Interviewer: The target is a virulence protein from Bacteroidales, and the sequence may be one domain of it: MKRATITMDGSGRVAVPSDIANVWMSEMELVTLFDVIAPTLRAAVRAVYRSGVLQSCEVERRIRLPNGYYLEVYALPMVMALAFRINTSNAARVRNVLLERLCLRKDRQMLWLSLGETSFYLCPNPTQTCLCDA
The starting design is an antibody Fv, heavy-chain VH and light-chain VL: VH: QVQLVQSGAELKKPGASVKLSCKASGYTSTDSLVSWVKQATGQGLEWIGEIDTEDDDTYYNEKFKGRATLTADKSTSTAYMELRSLRSEDSAVYFCARVFFSSNSAIWGTGTTVTVSS VL: DIQMTQSPSSLSASVGDRVTITCKASDHIDKLLAWYQQKPGQAPRLLISGASKLHTGVPSRFSGSGTGKDYTLTISSLQPEDFATYYCQQWNPYTETFGGGTKVEIK

Folding the sequences together gives this model.
């Protein structure tokens, strides 16, 4: 499975892929992105699930690596949720870039303009291909 | 600064139980993972288990299942480890380590010495 | 559970020596591995996380590397304060097993 990731270079510049809907990131990639240790990331993931805003079946997927091993990966909604819960300078930069990307992307966002009021229609969530198999 | 204060040394007889505490001070946060680690004199580190203090989910090293019970009290920011049916090989220093999701580091307690002798 | 085999169990070295310690995991751990230093009577101190990332305040003479199952801690020029016991630990979300430790002693 070909997937995209969000990365940060040595100067703190966040690189967001053009196909943001295909973002799937491993625990190690998230640990690196947010500049935390693995237990901190795990605590944040558990807190997201406990809040009920996301369910693991919606945002987790196993992918088979070329060497035959499986890698657990998280979808963009989880990456965003973590960016808002983790308190590091890296997380703050990721939050800002993702928000700018979502709010300013013309092809993925519509704004409803009404005289005398403000209404927003955010881009639809990407179609999830990893669903809960109940 | 967050500090972990562990309970004092314990002297126990074989067959008894011990309940150790690990209190976080300087924070009111409740979202943490608390791990417990055993170190017998002159020996290596051995992971006992961990507890997620938000929902009390626990995970245990198979070696300690059935004898160890991890609990937490969110109102006092204190985690507990109870070890039952003590044996002489349970004589060790027991460390707690906490990871808060708002922090990028693990914080270790200074350890509690448990001595089991007949 | 993932087993961590650490070697050597002990070594003798002199100040200025390059020291290499290895850990082998029983299954792939995707670089979710930490290295700790422990001096007698003290709690362990985190040195390296994510296999290769130096923790804040750790001297640059410490480095880590590895992928898959095989991981290495290197001390490029041993200092007097580096005589201690070193442990690897894998950070599986539900199990966090340690290697057996490596005692670094003065020659």
């Amino acid at each position: 499975m070909k997937r995209a990731t969000i990365t940060m270079d040595g100067s703190g510049r966040v690189a967001v892929p053009s196909d943001i809907a295909n973002v799937w990131m491993s625990e190690m990639e998230l640990v690196t992105l947010f500049d935390v240790i693995a237990p901190t990331l795990r605590a944040a993931v558990r807190a997201v699930y406990r809040s009920g805003v996301l369910q693991s079946c919606e945002v987790e997927r196993r992918i088979r690596l070329p060497n035959g091993y499986y890698l657990e990966v998280y979808a963009l909604p989880m990456v965003m949720a973590l960016a808002f819960r983790i308190n590091t300078s890296n997380a703050a930069r990721v939050r800002n870039v993702l928000l700018e990307r979502l709010c300013l992307r013309k092809d993925r966002q519509m704004l409803w303009l009404s005289l005398g009021e403000t209404s927003f229609y955010l881009c639809p969530n990407p179609t999830q291909t990893c669903l809960c198999d109940a | 600064q967050v500090q972990l204060v562990q309970s004092g040394a314990e002297l126990k007889k074989p067959g008894a139980s011990v309940k150790l505490s690990c209190k976080a001070s300087g924070y009111t946060s409740t979202d943490s993972l608390v791990s417990w680690v055993k170190q017998a004199t002159g020996q290596g580190l051995e992971w006992i288990g961990e507890i997620d203090t938000e929902d009390d989910d626990t995970y245990y090293n198979e070696k300690f299942k059935g004898r160890a019970t991890l609990t937490a009290d969110k109102s006092t920011s204190t985690a507990y480890m109870e070890l039952r049916s003590l044996r002489s090989e349970d004589s060790a220093v027991y460390f707690c380590a906490r990871v808060f999701f708002s922090s990028n580091s693990a914080i270790w307690g200074t350890g509690t010495t448990v001595t089991v002798s007949s | 559970d993932i087993q961590m085999t650490q070697s050597p169990s002990s070594l003798s070295a002199s100040v200025g020596d390059r020291v290499t310690i290895t850990c082998k995991a029983s299954d792939h751990i995707d670089k979710l591995l930490a290295w700790y230093q422990q001096k007698p009577g003290q709690a362990p101190r985190l040195l390296i996380s994510g296999a290769s990332k130096l923790h804040t305040g750790v001297p640059s003479r410490f480095s880590g590397s590895g992928t898959g199952k095989d991981y290495t801690l290197t001390i490029s020029s041993l200092q007097p304060e580096d005589f201690a016991t070193y442990y690897c630990q894998q950070w599986n979300p539900y199990t966090e097993t340690f290697g057996g430790g490596t005692k670094v002693e003065i020659k």
Residues are numbered sequentially along each chain. What does the binding site look like?

Designer: It is rich in arginine. Target R42, R46 and R50 lie on helices, near the small residues A38, A43 and A44. Around them are a loop with D35, V36 and I37, and strand residues L65, Y69 and L71. The heavy-chain brings acids to the arginines: E50 and D52 pair with R46, and D52 and D55 with R50. Its CDR-H3 lies over P39, T40 and A43. The light-chain covers E27 and M28 with L32, I37 to P39 with W91, and pairs E96 with R42 and K53 with D35. Structures and binding outcomes alike are computed from predicted interfaces; nothing here has been measured.

Interviewer: The first variant makes two changes. Heavy-chain D31→E is in CDR-H1, where D31 has no steady target contact. Light-chain L32→F is in CDR-L1, where L32 packs against target E27 and M28. How would you characterise the impact on the bound state?

Designer: The bound state is predicted to be strongly destabilised, so the reference stays as it is. Neither new side chain gets a trustworthy placement. Phenylalanine is bulkier than leucine and may not fit against E27 and M28, though the pairing leaves the blame unassigned.

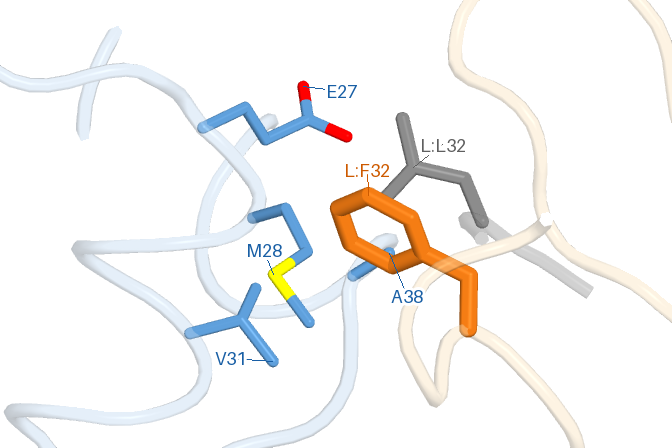
Light-chain L32→F, with the old side chain gray, the new one orange, and target E27, M28, V31 and A38 blue. These views use one predicted model apiece and draw its polar contacts as dashes; the description keeps to bonds found in a majority of the models.

Interviewer: Next, two CDR-H3 changes: heavy-chain V99→S, where V99 packs on target P39 and T40, and heavy-chain F101→M, where F101 packs on A43, A44 and R85. Is binding better after them, or not?

Designer: Not; it's predicted to be worse, by a plain margin, and the reference is kept. The new contacts can't be read with confidence. Losing greasy surface at both positions at once is a likely reason.

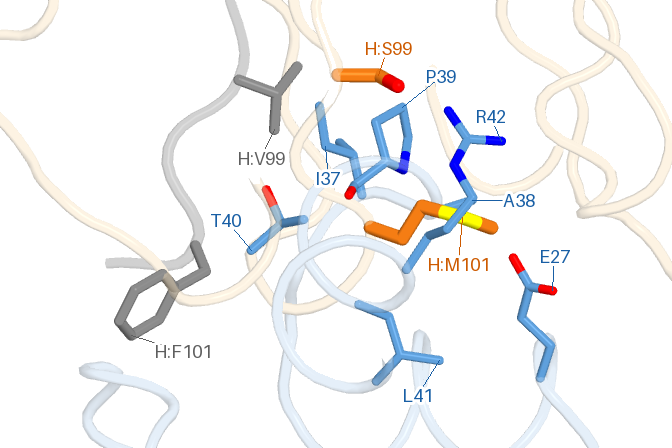
Heavy-chain V99→S and F101→M, laid onto the earlier design's pose, near target I37, P39, T40 and R42.

Interviewer: Now light-chain H28→N in CDR-L1, where H28 packs on target Y69, with light-chain Y94→T in CDR-L3, where Y94 only grazes R42 and R46. Does this pair sacrifice binding strength?

Designer: Yes, some strength is predicted to be lost, and the reference stands. The model is unsure where either new residue sits. Both changes remove an aromatic ring, and the one beside Y69 may matter more, but that is an inference.

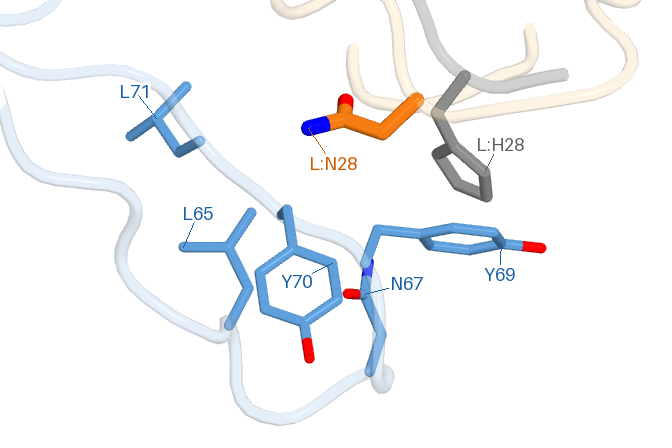
Light-chain H28→N, near target L65, N67, Y69, Y70 and L71.

Interviewer: Please excuse the basic question, but what does light-chain L32→W do to affinity for the target, when L32 packs on E27 and M28? It comes with light-chain S49→T, a framework position that lightly brushes I37.

Designer: It is predicted to reduce it, by a large margin, so neither change is carried forward. No reliable contacts emerge for W32 or T49. Tryptophan is much larger than leucine, so crowding is a fair guess.

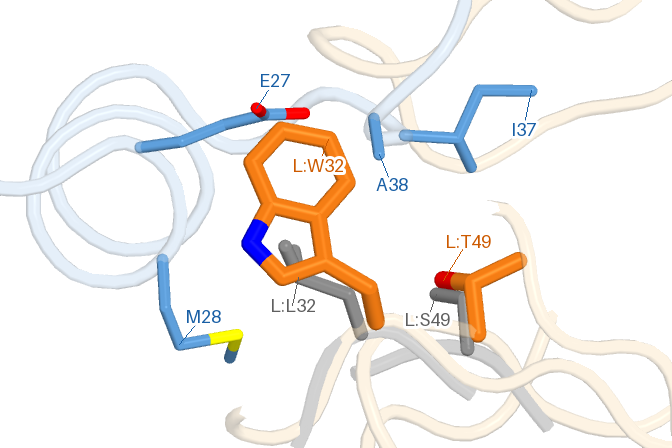
Light-chain L32→W and S49→T, laid onto the earlier design's pose, near target E27, M28, I37 and A38.

Interviewer: Say whether the next variant raises binding. Heavy-chain F100→I changes a CDR-H3 residue that has slight contact with target T40, and light-chain S49→Y changes the framework serine beside I37.

Designer: It doesn't; it is predicted to lower it greatly, and the reference is unchanged. The pose is too uncertain to show new contacts. The old ones were slight, so they don't explain so large a loss; the added bulk of Y49 is one possibility.

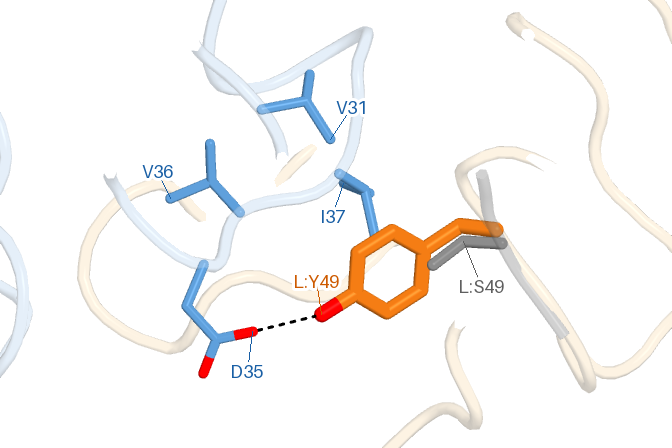
Light-chain S49→Y, near target V31, D35, V36 and I37.

Interviewer: Heavy-chain S102→R is in CDR-H3, where S102 makes marginal contact with target N87. Light-chain D30→N is in CDR-L1, where D30 packs on L71. How do they affect the bound state?

Designer: It is predicted to be strongly destabilised, and both changes are dropped. The new side chains have no dependable positions. Arginine is far larger than serine and may not be accommodated. The contacts don't show what D30's charge contributes.

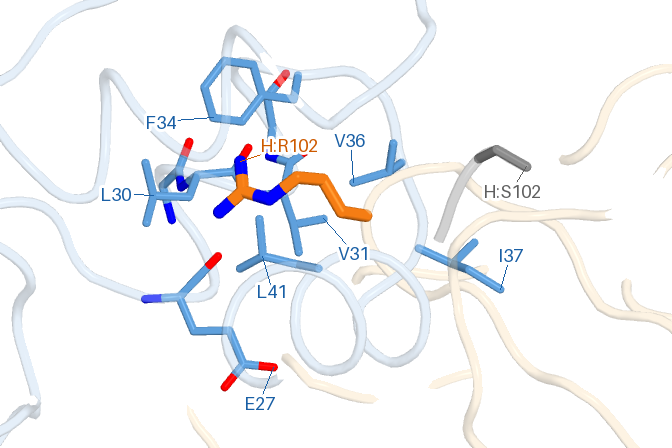
Heavy-chain S102→R, laid onto the earlier design's pose, near target V36, I37 and L41.

Interviewer: Heavy-chain D52→H removes a CDR-H2 acid that pairs with target R46 and R50. Heavy-chain F101→M comes with it, where F101 packs on A43, A44 and R85. Is binding better, or not?

Designer: Better, yes, by a plain predicted margin. Both changes are carried into the new reference. H52 now packs on A43, and M101 on T40 and A43. Light-chain K69 gains packing on Y69, while heavy-chain E54 loses R50 and V99 loses P39. The remaining acids, E50, D55 and D57, may serve the arginines well enough without D52. Which change helps is not isolated.

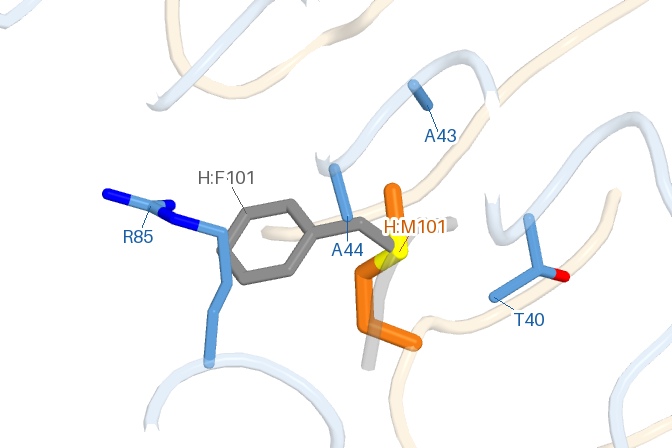
Heavy-chain F101→M, near target T40, A43, A44 and R85.

Interviewer: On that reference, light-chain L32→V shortens the residue packed on target E27 and M28, and light-chain E96→H replaces the CDR-L3 acid paired with R42. Does this sacrifice binding strength?

Designer: Yes, a great deal by prediction, and the reference holds. Neither replacement is placed with confidence. The likeliest reason is the lost negative charge opposite R42, though valine is also smaller than leucine and may fill less space.

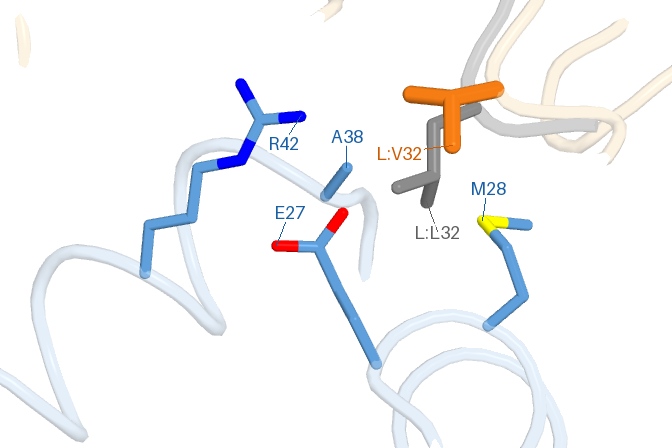
Light-chain L32→V, near target E27, M28, A38 and R42.

Interviewer: What does heavy-chain D57→E do to affinity, given that D57 forms salt bridges with target R46 and R50? Light-chain L32→Y goes with it, again at the residue covering E27 and M28.

Designer: It is predicted to reduce it greatly, so the reference is retained. The new contacts are unresolved. Glutamate keeps the charge, so charge loss is not the explanation; extra size, at either position, may be.

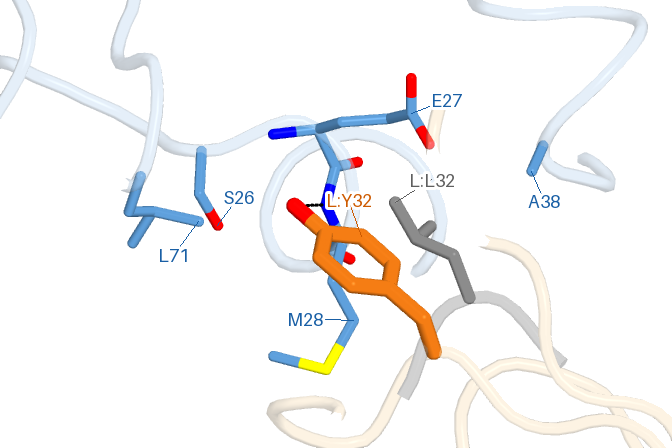
Light-chain L32→Y, alongside heavy-chain D57→E, near target S26, E27, M28, A38 and L71.

Interviewer: Light-chain L32→Y returns, now with heavy-chain S105→N in CDR-H3, where S105 just reaches target I37. L32 still packs on E27 and M28. Say whether this raises binding.

Designer: It doesn't; binding is predicted to fall sharply, and the reference remains. Again the model commits to no position for the new residues. Tyrosine is larger and more polar than leucine, which may suit this spot poorly, but the two changes can't be separated.

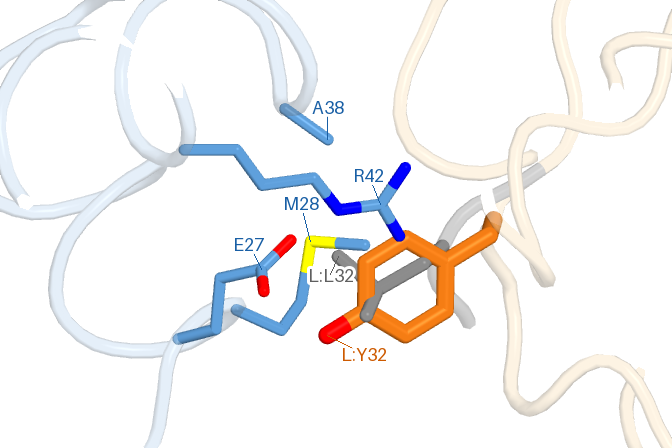
Light-chain L32→Y, alongside heavy-chain S105→N, near target E27, M28, A38 and R42.

Interviewer: Heavy-chain E50→N neutralises a CDR-H2 acid that pairs with target R46. Heavy-chain N104→G strips the side chain from a CDR-H3 residue packed on V36. What happens to the bound state?

Designer: It is predicted to be heavily destabilised, and neither change is kept. No new contact can be trusted. Asparagine has no charge to offer R46, a probable part of the loss.

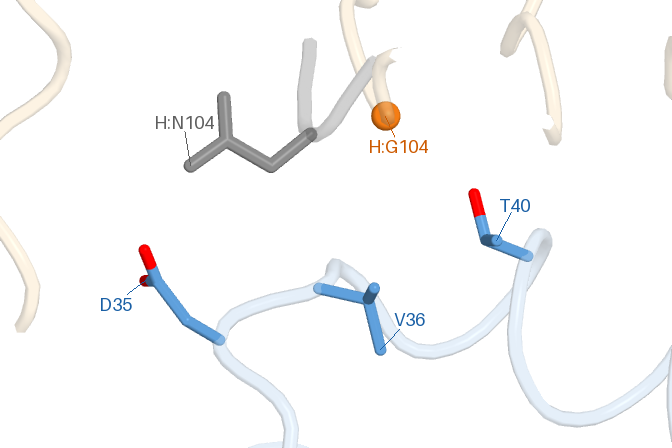
Heavy-chain N104→G, laid onto the earlier design's pose, near target D35, V36 and T40.

Interviewer: Heavy-chain D55→R reverses the charge of a CDR-H2 residue that packs on target R50, forms a salt bridge with it and hydrogen-bonds to it through its backbone. Heavy-chain S102→L alters the serine near N87. Is binding better, or not?

Designer: Not; it's predicted to be far worse, and the reference stays. The variant's own contacts are unclear. An arginine facing R50 should repel it, which probably contributes.

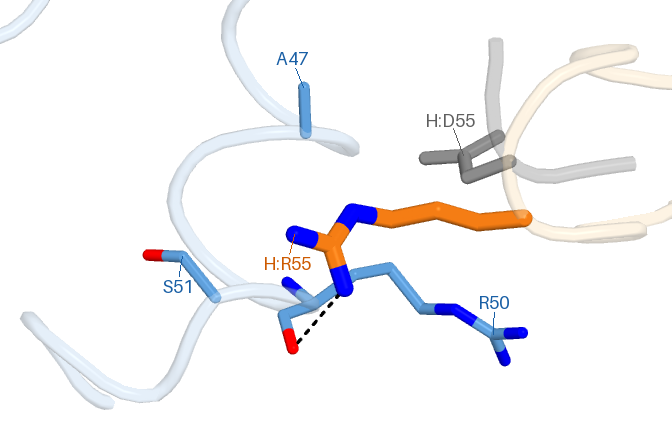
Heavy-chain D55→R, near target A47, R50 and S51.

Interviewer: Does heavy-chain N104→M, at the residue packed on target V36, sacrifice strength when joined by light-chain D30→Q, at the residue packed on L71?

Designer: Yes, heavily, according to the prediction, and the reference is not replaced. Neither side chain settles credibly. Both changes give up polarity or charge, but the contacts don't show why that costs so much.

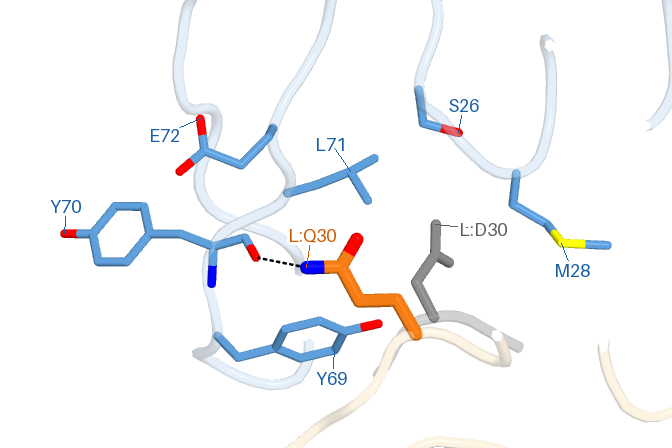
Light-chain D30→Q, near target S26, M28, Y69, Y70, L71 and E72.

Interviewer: What about affinity when heavy-chain S103→D adds an acid in CDR-H3, where S103 has a faint contact with target T40, and light-chain D30→P replaces the aspartate on L71?

Designer: It is predicted to drop by a large margin, and both changes are set aside. The new arrangement is not resolved. Proline, like asparagine and glutamine before it, removes D30's charge, so that charge may matter, though no contact explains how.

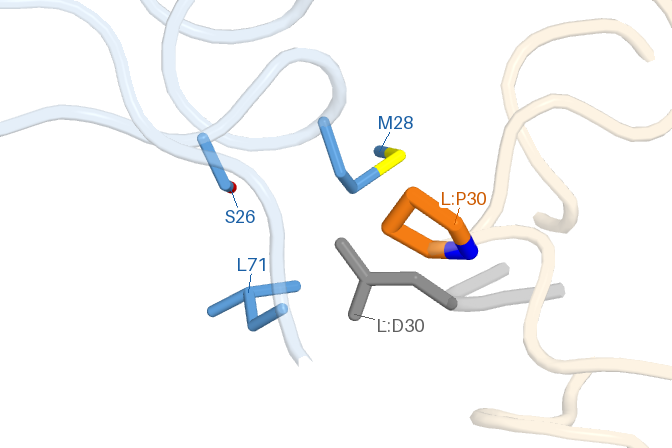
Light-chain D30→P, laid onto the earlier design's pose, near target S26, M28 and L71.

Interviewer: Heavy-chain V99→L enlarges a CDR-H3 residue that now packs on target I37. Light-chain H55→Q is in CDR-L2, where H55 has no steady contact. Say whether this raises binding.

Designer: It does, by a large predicted margin, and both changes enter the new reference. L99 packs on I37 and P39, while Q55 still has no steady contact. M101 gains a backbone-to-backbone hydrogen bond with N87, and N104 packs on D35; D55 loses its packing on R50. Leucine's larger greasy side chain probably helps cover I37 and P39.

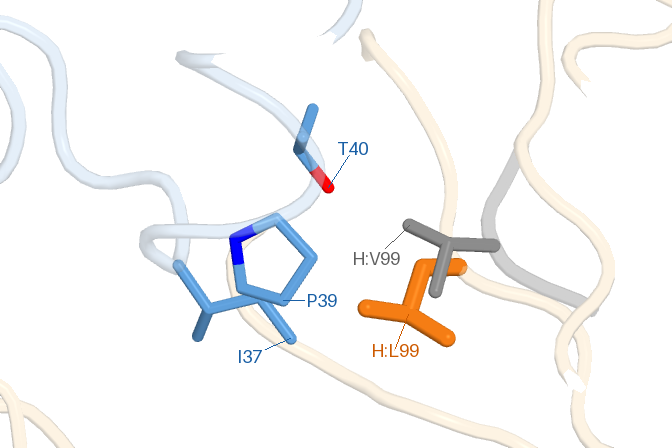
Heavy-chain V99→L, near target I37, P39 and T40.

Interviewer: From there, heavy-chain L99→S shrinks the residue on target I37 and P39, and heavy-chain Y59→D puts an acid in CDR-H2 where Y59 packs on R46. How would you characterise the impact on the bound state?

Designer: It is predicted to be stabilised, by a plain margin, and both changes are carried forward. S99 keeps I37, gives up P39 and gains a hydrogen bond to T40. D59 makes no steady contact, and light-chain N92 loses its backbone hydrogen bond to R42. The new polar contact with T40 may repay the lost packing, but D59's share is unknown.

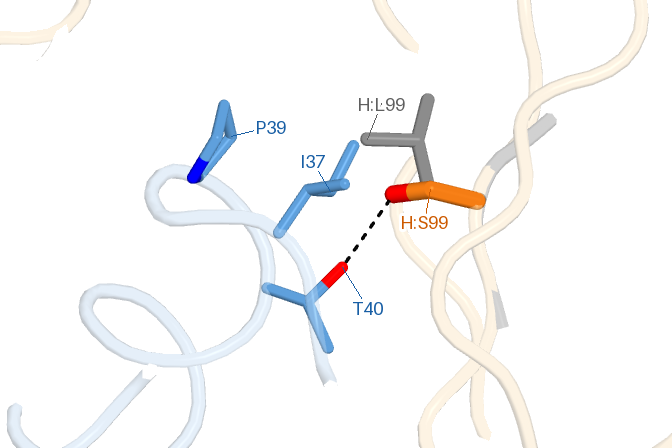
Heavy-chain L99→S, near target I37, P39 and T40.

Interviewer: Which design ends up as the best?

Designer: This last variant, predicted to bind far better than the start. It carries heavy-chain D52→H, Y59→D, V99→S and F101→M, and light-chain H55→Q: VH: QVQLVQSGAELKKPGASVKLSCKASGYTSTDSLVSWVKQATGQGLEWIGEIHTEDDDTDYNEKFKGRATLTADKSTSTAYMELRSLRSEDSAVYFCARSFMSSNSAIWGTGTTVTVSS VL: DIQMTQSPSSLSASVGDRVTITCKASDHIDKLLAWYQQKPGQAPRLLISGASKLQTGVPSRFSGSGTGKDYTLTISSLQPEDFATYYCQQWNPYTETFGGGTKVEIK

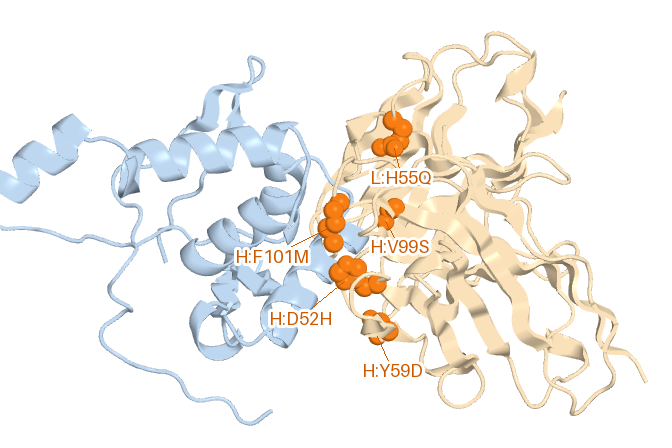
The whole final complex, with the target pale blue, the binder pale orange, and side chains that differ from the start as orange spheres.

Interviewer: So what does this target want from a binder?

Designer: The predictions favor acids facing the arginines. In the final model, heavy-chain E50 and light-chain E96 pair with R42, D55 with R50, and D57 with R46 and R50. Variants that neutralise E50 or E96, or reverse D55, all fare far worse. Yet D52 can become histidine in a favorable pair, so not every acid is needed.

On the light-chain, keep leucine at 32 against E27 and M28: phenylalanine, tryptophan, tyrosine and valine all come with large losses. Keep D30 too, since asparagine, glutamine and proline do no better, for reasons the contacts leave open. An aromatic at 28 suits Y69. W91 over I37 to P39 and K53 paired with D35 also look worth keeping, though neither is tested.

In CDR-H3, N104 should stay, as glycine and methionine both accompany large losses, and S102 is best left small. Positions 99 and 101 depend on context: serine and methionine together look worse in the starting design, yet both are in the final one. So a change that fails once may deserve another try after its surroundings shift. Every variant here pairs two changes, so each of these lessons is a lead to test singly, not a settled rule.